How can a small protein grip a helical surface where greasy side chains lie among charged ones? Covering the former sheds water favorably, but burying the latter without a partner is costly. The target here is a YbaB/EbfC DNA-binding family protein from Pseudonocardiaceae. All structures and outcomes below are model predictions, and experiments might show otherwise.

Target sequence: MDRDPGAELSAIESMVADWEHRGAERLARVKEVTDRVAELSATESSADGSVTVTVGANGLPTDIKLAESAKDRPMSELSADIMATLRKAQSRIPRLMADVAGQAGLAGDSVVAHLLTKAEESFPSPEPDKPKTPGADDDYFDDMRMFRDKGAK

Starting 71-residue minibinder: SIRERAERAIRRAIRELGIDVELLAVEEDDDGNLTFTLRRRDEEGRIIIEPIRAEDAFDSLLEVYIRARFQ

This is the structural model for those sequences.
Amino acid sequence: MDRDPGAELSAIESMVADWEHRGAERLARVKEVTDRVAELSATESSADGSVTVTVGANGLPTDIKLAESAKDRPMSELSADIMATLRKAQSRIPRLMADVAGQAGLAGDSVVAHLLTKAEESFPSPEPDKPKTPGADDDYFDDMRMFRDKGAK
Amino acid sequence: SIRERAERAIRRAIRELGIDVELLAVEEDDDGNLTFTLRRRDEEGRIIIEPIRAEDAFDSLLEVYIRARFQ
């Protein structure tokens, strides 16, 4: 029955004040993280070095460089390597963002975690360690499959 | 009042984030629980108007902010 209304109102007021203060502090930290994330870039090169791509935090290319050796390549192969190099550069962005978030103490923040998940969905890692060198170790696919089923890295 | 305090906090957050969100209403129940009705846009640009509990309010504002920053 007879709760003290003044103590209950004061407790509610304290909860709202705490909510406000925590929200403002979180907002400031997230703004700082997003500013640092906006400065991120990632650079990758093709295996033969003929293609180098730089992307910004939003995954848009900011630079594409073709070495003189690219002139000797079939155009379809070069085109495919440009796209592969772009995707590889983009795939580094989520880890770089996570590093920034961790440095700012926001690794466990729910909104930052959602941002990182969205980044991983937009910039997925390439398929794991599938050699581009034909014939090497390929004859042992069944052994490799067994190790992957055990949840290797 | 707690309603007025919370309204000011949300309006300040919207202003400081510079986001396209409008606070349409703040409702308080008898236990002091607060609900905000926000007008915002989803990822496709469609208008969303729905009540958001206070515990989710800063999440909602920050999601809009991050999306605008990294679209």

Every mutation is in the binder, and each mutant is made from and compared with the running best, initially this starting design.

Problem: Suppose F36->Y + F70->L is introduced. F36, on a strand, touches target W19; F70, ending the second helix, touches target T34 and V37. What happens to binding?

Solution: Little change is predicted, so the starting design stays. Y36 still meets W19, while L70 trades T34 for target A38 and L115. Both replacements plausibly preserve enough nonpolar surface.

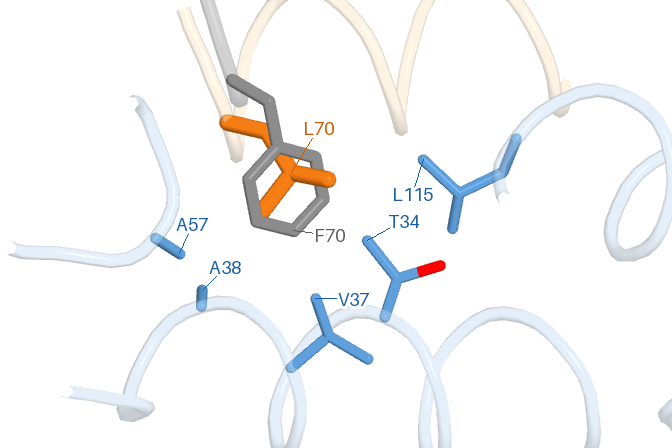
F70->L near target T34, V37, A38 and L115, with the old side chain gray, the new one orange and target residues blue. Throughout, dashed lines are the polar contacts of just the one model drawn; the text follows the consensus of the predictions, so the two can differ.

Problem: Would R40->F + E63->M disrupt binding? R40, on a strand, has no lasting target contact; E63, in the second helix, rests against target V111.

Solution: No, predicted binding improves, and this mutant becomes the running best. F40 makes no lasting contact either, while M63 reaches target V111 and H114. Methionine probably suits the valine better than a carboxylate does, though neither mutation is tested alone.

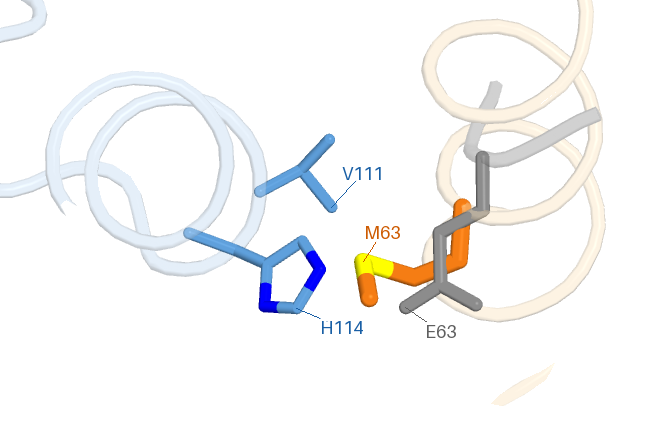
E63->M beside target V111 and H114.

Problem: Does F36->L + A54->E loosen the binder's hold? Both original residues touch target W19, and A54, in the second helix, also hydrogen-bonds to it through the backbone.

Solution: Yes, the modelled hold is greatly reduced, and the mutant is dropped. No reliable bound arrangement emerges. Losing an aromatic neighbor and placing a charge by the tryptophan could each contribute.

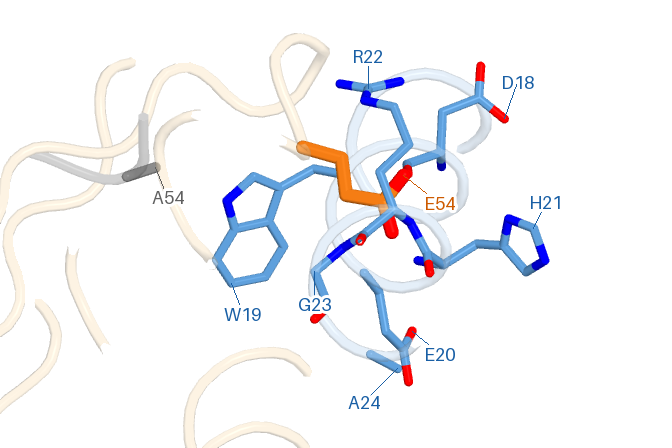
A54->E, overlaid on the earlier design's pose, near target W19 and R22.

Problem: Does D59->H + Y65->H reduce affinity? In the second helix, D59 forms a salt bridge with target R26 and a hydrogen bond with S110. Y65 touches target K31 and hydrogen-bonds to T34.

Solution: No, predicted affinity rises, making this the running best. H59 gives up the salt bridge but keeps the S110 bond and lies against S110 and V111. H65 loses K31 but keeps its T34 bond. Histidine's compact, polar ring may suit these partly greasy spots, although the credit belongs to the pair.

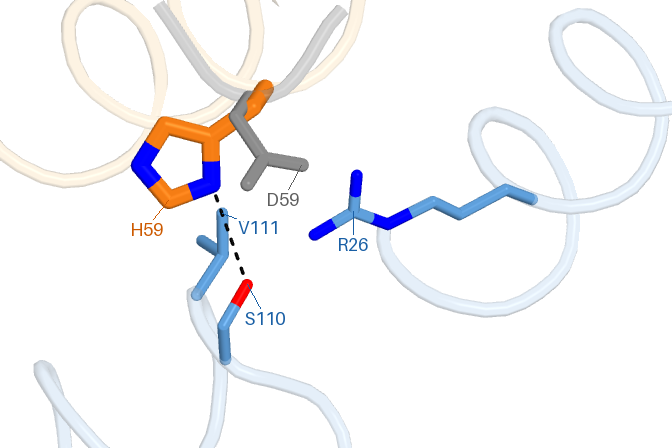
D59->H among target R26, S110 and V111.

Problem: Next comes R5->Y + F58->Q. R5, in the first helix, touches target V16 and A17 and pairs with E20's charge. F58, in the second, covers target W19, G23 and L27. What happens to binding?

Solution: Predicted binding decreases sharply, and the pair is discarded. Y5 retains only V16. Q58 hydrogen-bonds to G23's backbone and touches R26, but leaves W19 and L27. Binder A6, I10 and A54 also stop nestling against W19. One hydrogen bond probably cannot repay the lost packing and salt bridge.

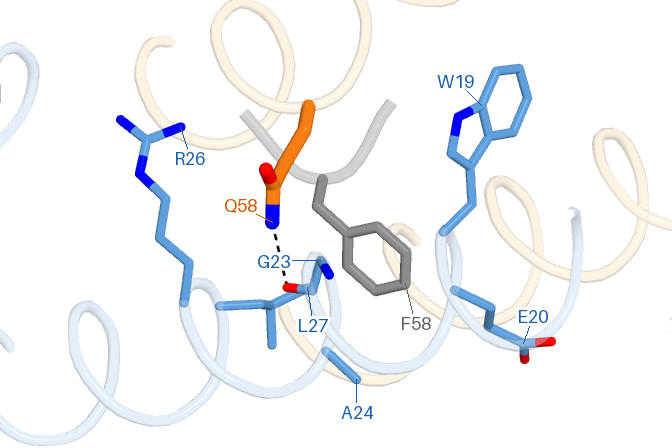
F58->Q near target W19, G23, R26 and L27.

Problem: Suppose the binder receives A9->H + H65->Y. A9, in the first helix, sits against target W19 and E20; H65 hydrogen-bonds to target T34. How does binding respond?

Solution: It would likely weaken greatly, so the running best stands. The model cannot place this mutant with confidence. Because earlier designs accommodate Y65, crowding by H9 is the likelier cause.

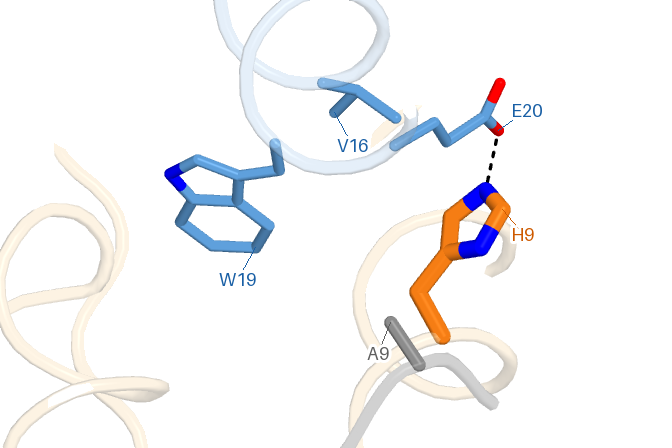
A9->H beside target V16, W19 and E20.

Problem: Would A54->D + H65->S disrupt binding? A54 adjoins target W19, and H65 both touches and hydrogen-bonds to target T34.

Solution: Yes, severe disruption is predicted, and neither mutation is kept. The bound geometry is uncertain. Aspartate may be costly to bury beside W19, and serine may be too short to reach T34.

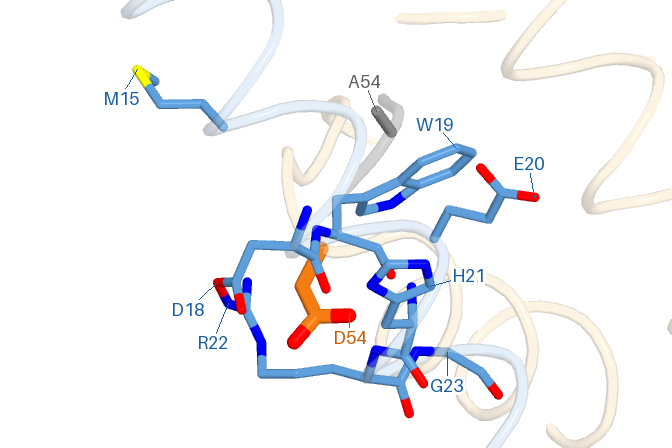
A54->D, overlaid on the earlier design's pose, near target D18, W19 and R22.

Problem: Is the hold reduced by A13->L + R69->M? A13, in the first helix, only grazes target L27. R69, late in the second, forms a salt bridge with target D35.

Solution: Yes, the predicted hold is far weaker, and the mutant is set aside. L13 now presses against L27 and M69 against target T34 and V37, but the binder shifts. Its F70 leaves target T34, V37 and A38 for M97, K118 and A119. Added bulk or the missing charge pair could explain the displacement.

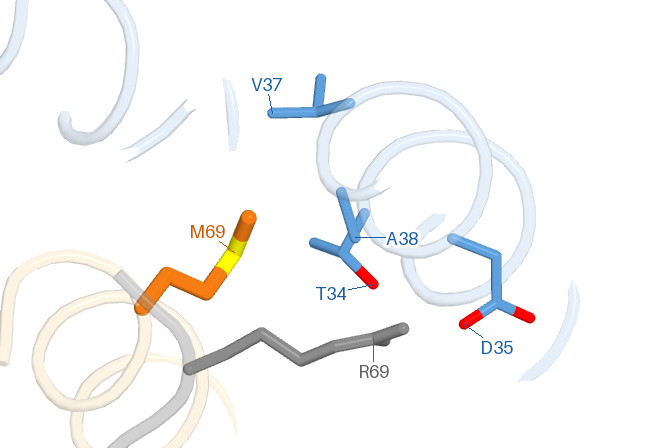
R69->M near target T34, D35 and V37.

Problem: Does A54->Q + R69->F lower affinity? A54 lies against target W19, and R69 pairs with target D35.

Solution: Yes, expected affinity falls steeply, leaving the running best unchanged. No trustworthy complex is obtained. Phenylalanine cannot balance D35's charge, and glutamine's amide may be a poor neighbor for W19.

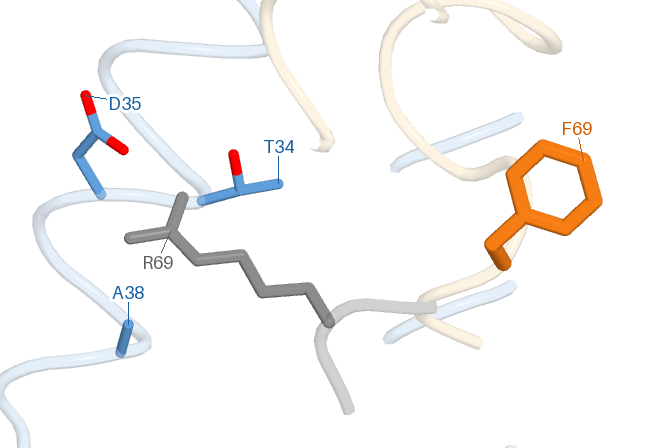
R69->F, overlaid on the earlier design's pose, near target T34, D35 and A38.

Problem: Take L17->S + A54->Y. L17, in the first helix, touches target L27, and A54 touches target W19. What becomes of binding?

Solution: Predicted binding decreases, and the mutant is not retained. S17 loses L27 but makes a backbone hydrogen bond with target K31. Y54 preserves both the packing and the backbone bond with W19, so a large residue can fit here. However, binder R5 loses its E20 salt bridge and A6 leaves W19, suggesting that the first helix sits less well.

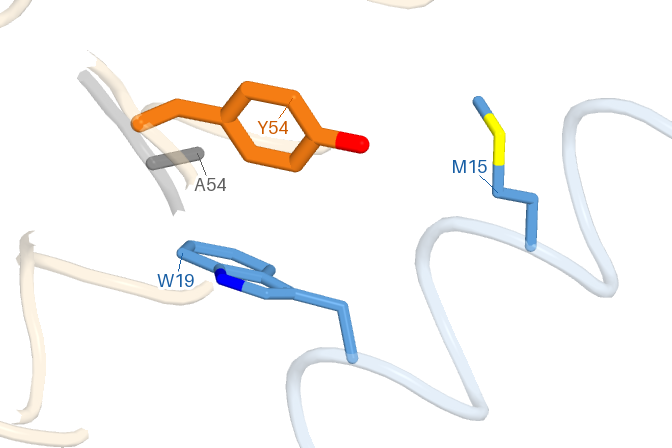
A54->Y beside target M15 and W19.

Problem: Suppose A6->D + A57->F is made. A6, in the first helix, lies against target W19, which A57, in the second, only brushes. What would binding do?

Solution: It would probably weaken drastically, so both alanines stay. The model finds no convincing placement. Aspartate brings negative charge near W19 and target E20, while phenylalanine may overfill the space around the tryptophan.

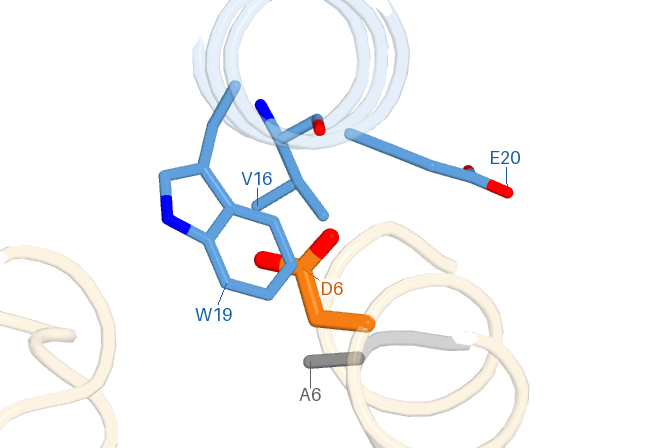
A6->D, overlaid on the earlier design's pose, near target V16, W19 and E20.

Problem: Would H65->L + I66->S disturb binding? H65 hydrogen-bonds to target T34, while its neighbor I66 contacts target V111, H114 and L115.

Solution: Yes, modelled binding suffers heavily, and the pair is rejected. Where this mutant would sit is unclear. Leucine's side chain cannot hydrogen-bond, and serine probably leaves a greasy patch poorly covered.

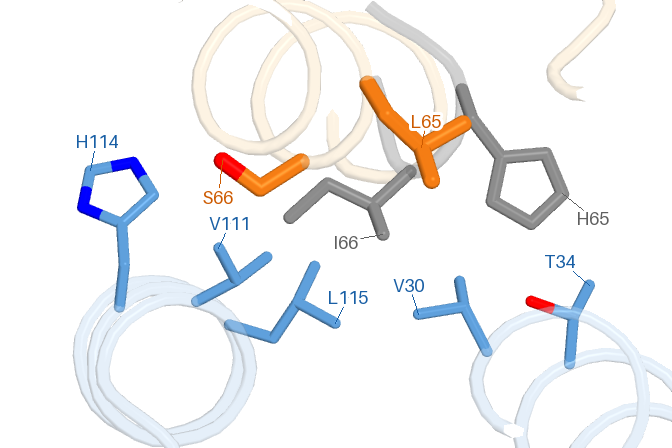
H65->L + I66->S near target T34, V111, H114 and L115.

Problem: Does F58->R + M63->L weaken the hold? F58 spans target W19, G23 and L27; M63 meets target V111 and H114.

Solution: Yes, the predicted hold is much reduced, and the running best remains. No dependable pose results. Arginine puts a charge on a nonpolar patch near the like-charged target R26, which seems more disruptive than swapping methionine for leucine, though the effects are not separated.

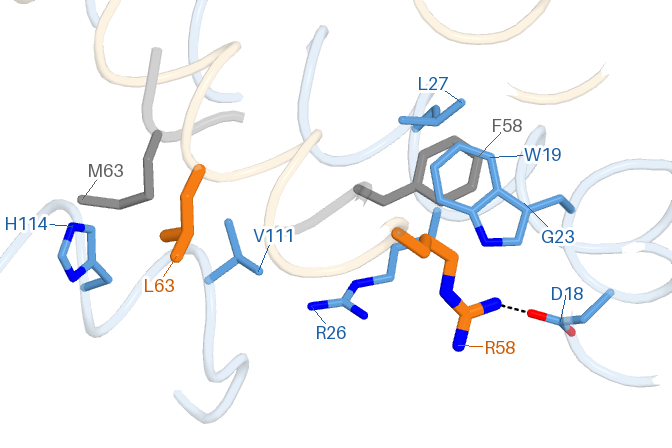
F58->R + M63->L near target W19, R26, L27, V111 and H114.

Problem: Does D31->E + H59->Y reduce affinity? D31, in a loop, skims target I12. H59 touches target S110 and V111, hydrogen-bonding to the serine.

Solution: No, predicted affinity is about the same, and the running best is kept. E31 remains peripheral, and Y59 retains only V111. The S110 bond thus appears dispensable, perhaps because a ring still covers the valine.

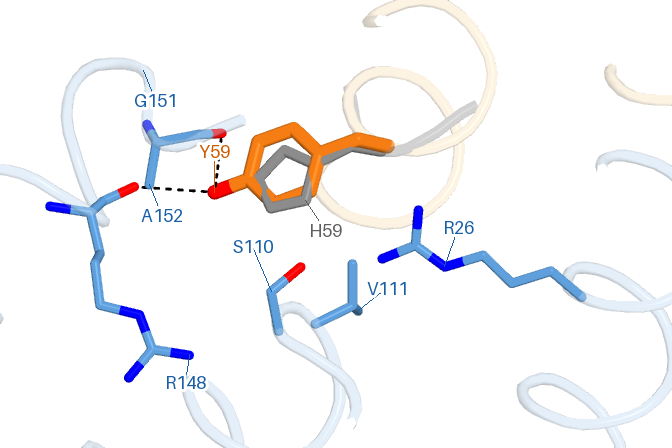
H59->Y near target R26, S110 and V111.

Problem: Consider A54->T + F70->N. A54 adjoins target W19, and F70 now covers target T34, V37, A38 and L115. What happens to binding?

Solution: Computed binding decreases greatly, so neither mutation carries forward. The binder moves, T54 has no persistent target contact, and N70 merely grazes target N58. Asparagine probably suits the greasy patch poorly, and threonine's branch may sit awkwardly beside W19.

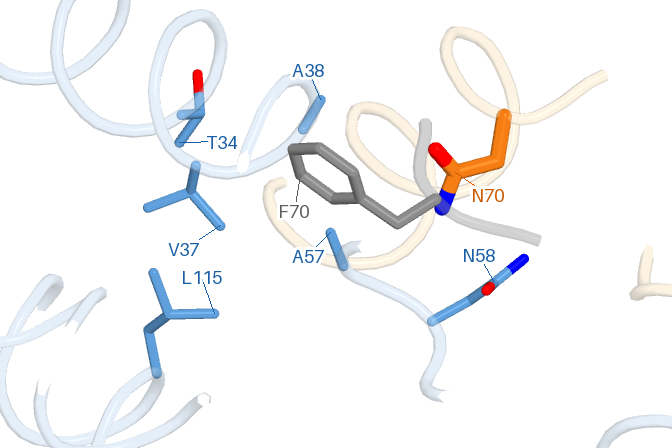
F70->N near target V37, A38, N58 and L115.

Problem: Suppose L62->I + R69->Q is introduced. L62, midway along the second helix, touches target R26, L27, V30 and V111; R69 pairs with target D35. What is the effect?

Solution: Binding would likely weaken, and the mutant is dropped. I62 keeps the same partners, while Q69 exchanges D35 for target T34. Binder H59 switches its hydrogen bond from S110 to R26, and F70 loses A38. The missing salt bridge is a plausible cause, though isoleucine's different shape may contribute.

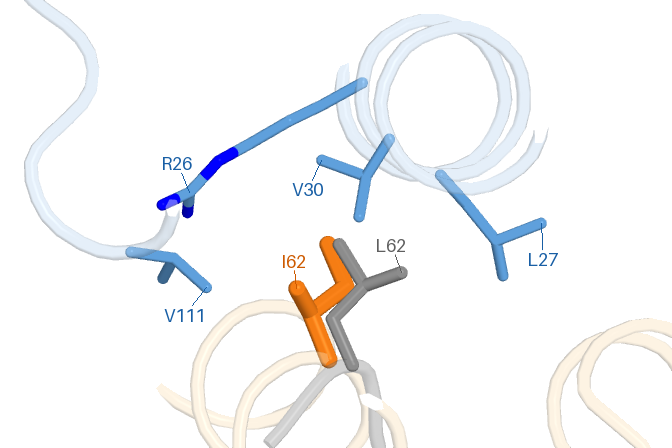
L62->I among target R26, L27, V30 and V111.

The overall best carries R40->F + D59->H + E63->M + Y65->H. It is predicted to bind far better than the start, with a confidently modelled interface.

Final sequence: SIRERAERAIRRAIRELGIDVELLAVEEDDDGNLTFTLRFRDEEGRIIIEPIRAEDAFHSLLMVHIRARFQ

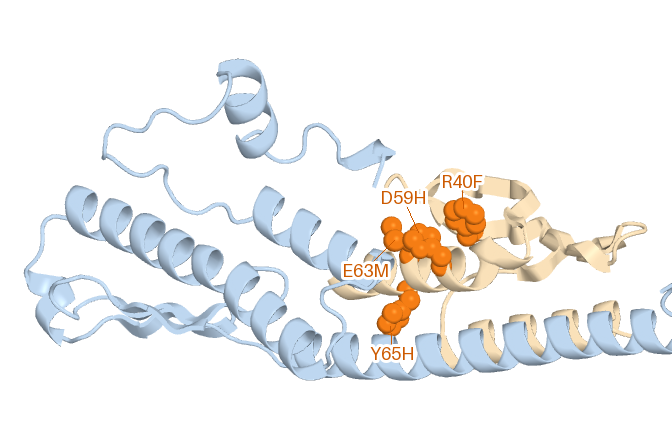
The final complex, target pale blue and binder pale orange, with side chains that differ from the start as orange spheres.

Since all mutations come in pairs, preferences at single positions are inferences. The predictions favor a nonpolar cradle for target W19, with alanines at binder positions 6, 9 and 54, isoleucine at 10 and aromatic rings at 36 and 58. They also favor hydrophobic L17, L62, M63 and I66 along the target surface from L27 to L115, and phenylalanine or leucine at 70 against V37 and A38.

Among the binder's more polar positions, the predictions favor a ring at 59 over target V111, a hydrogen-bonding ring at 65 beside T34, and arginines at 5 and 69 facing E20 and D35. They argue against placing charged or strongly polar side chains against W19, putting small polar residues at 66 or 70, and trading away either arginine's salt bridge.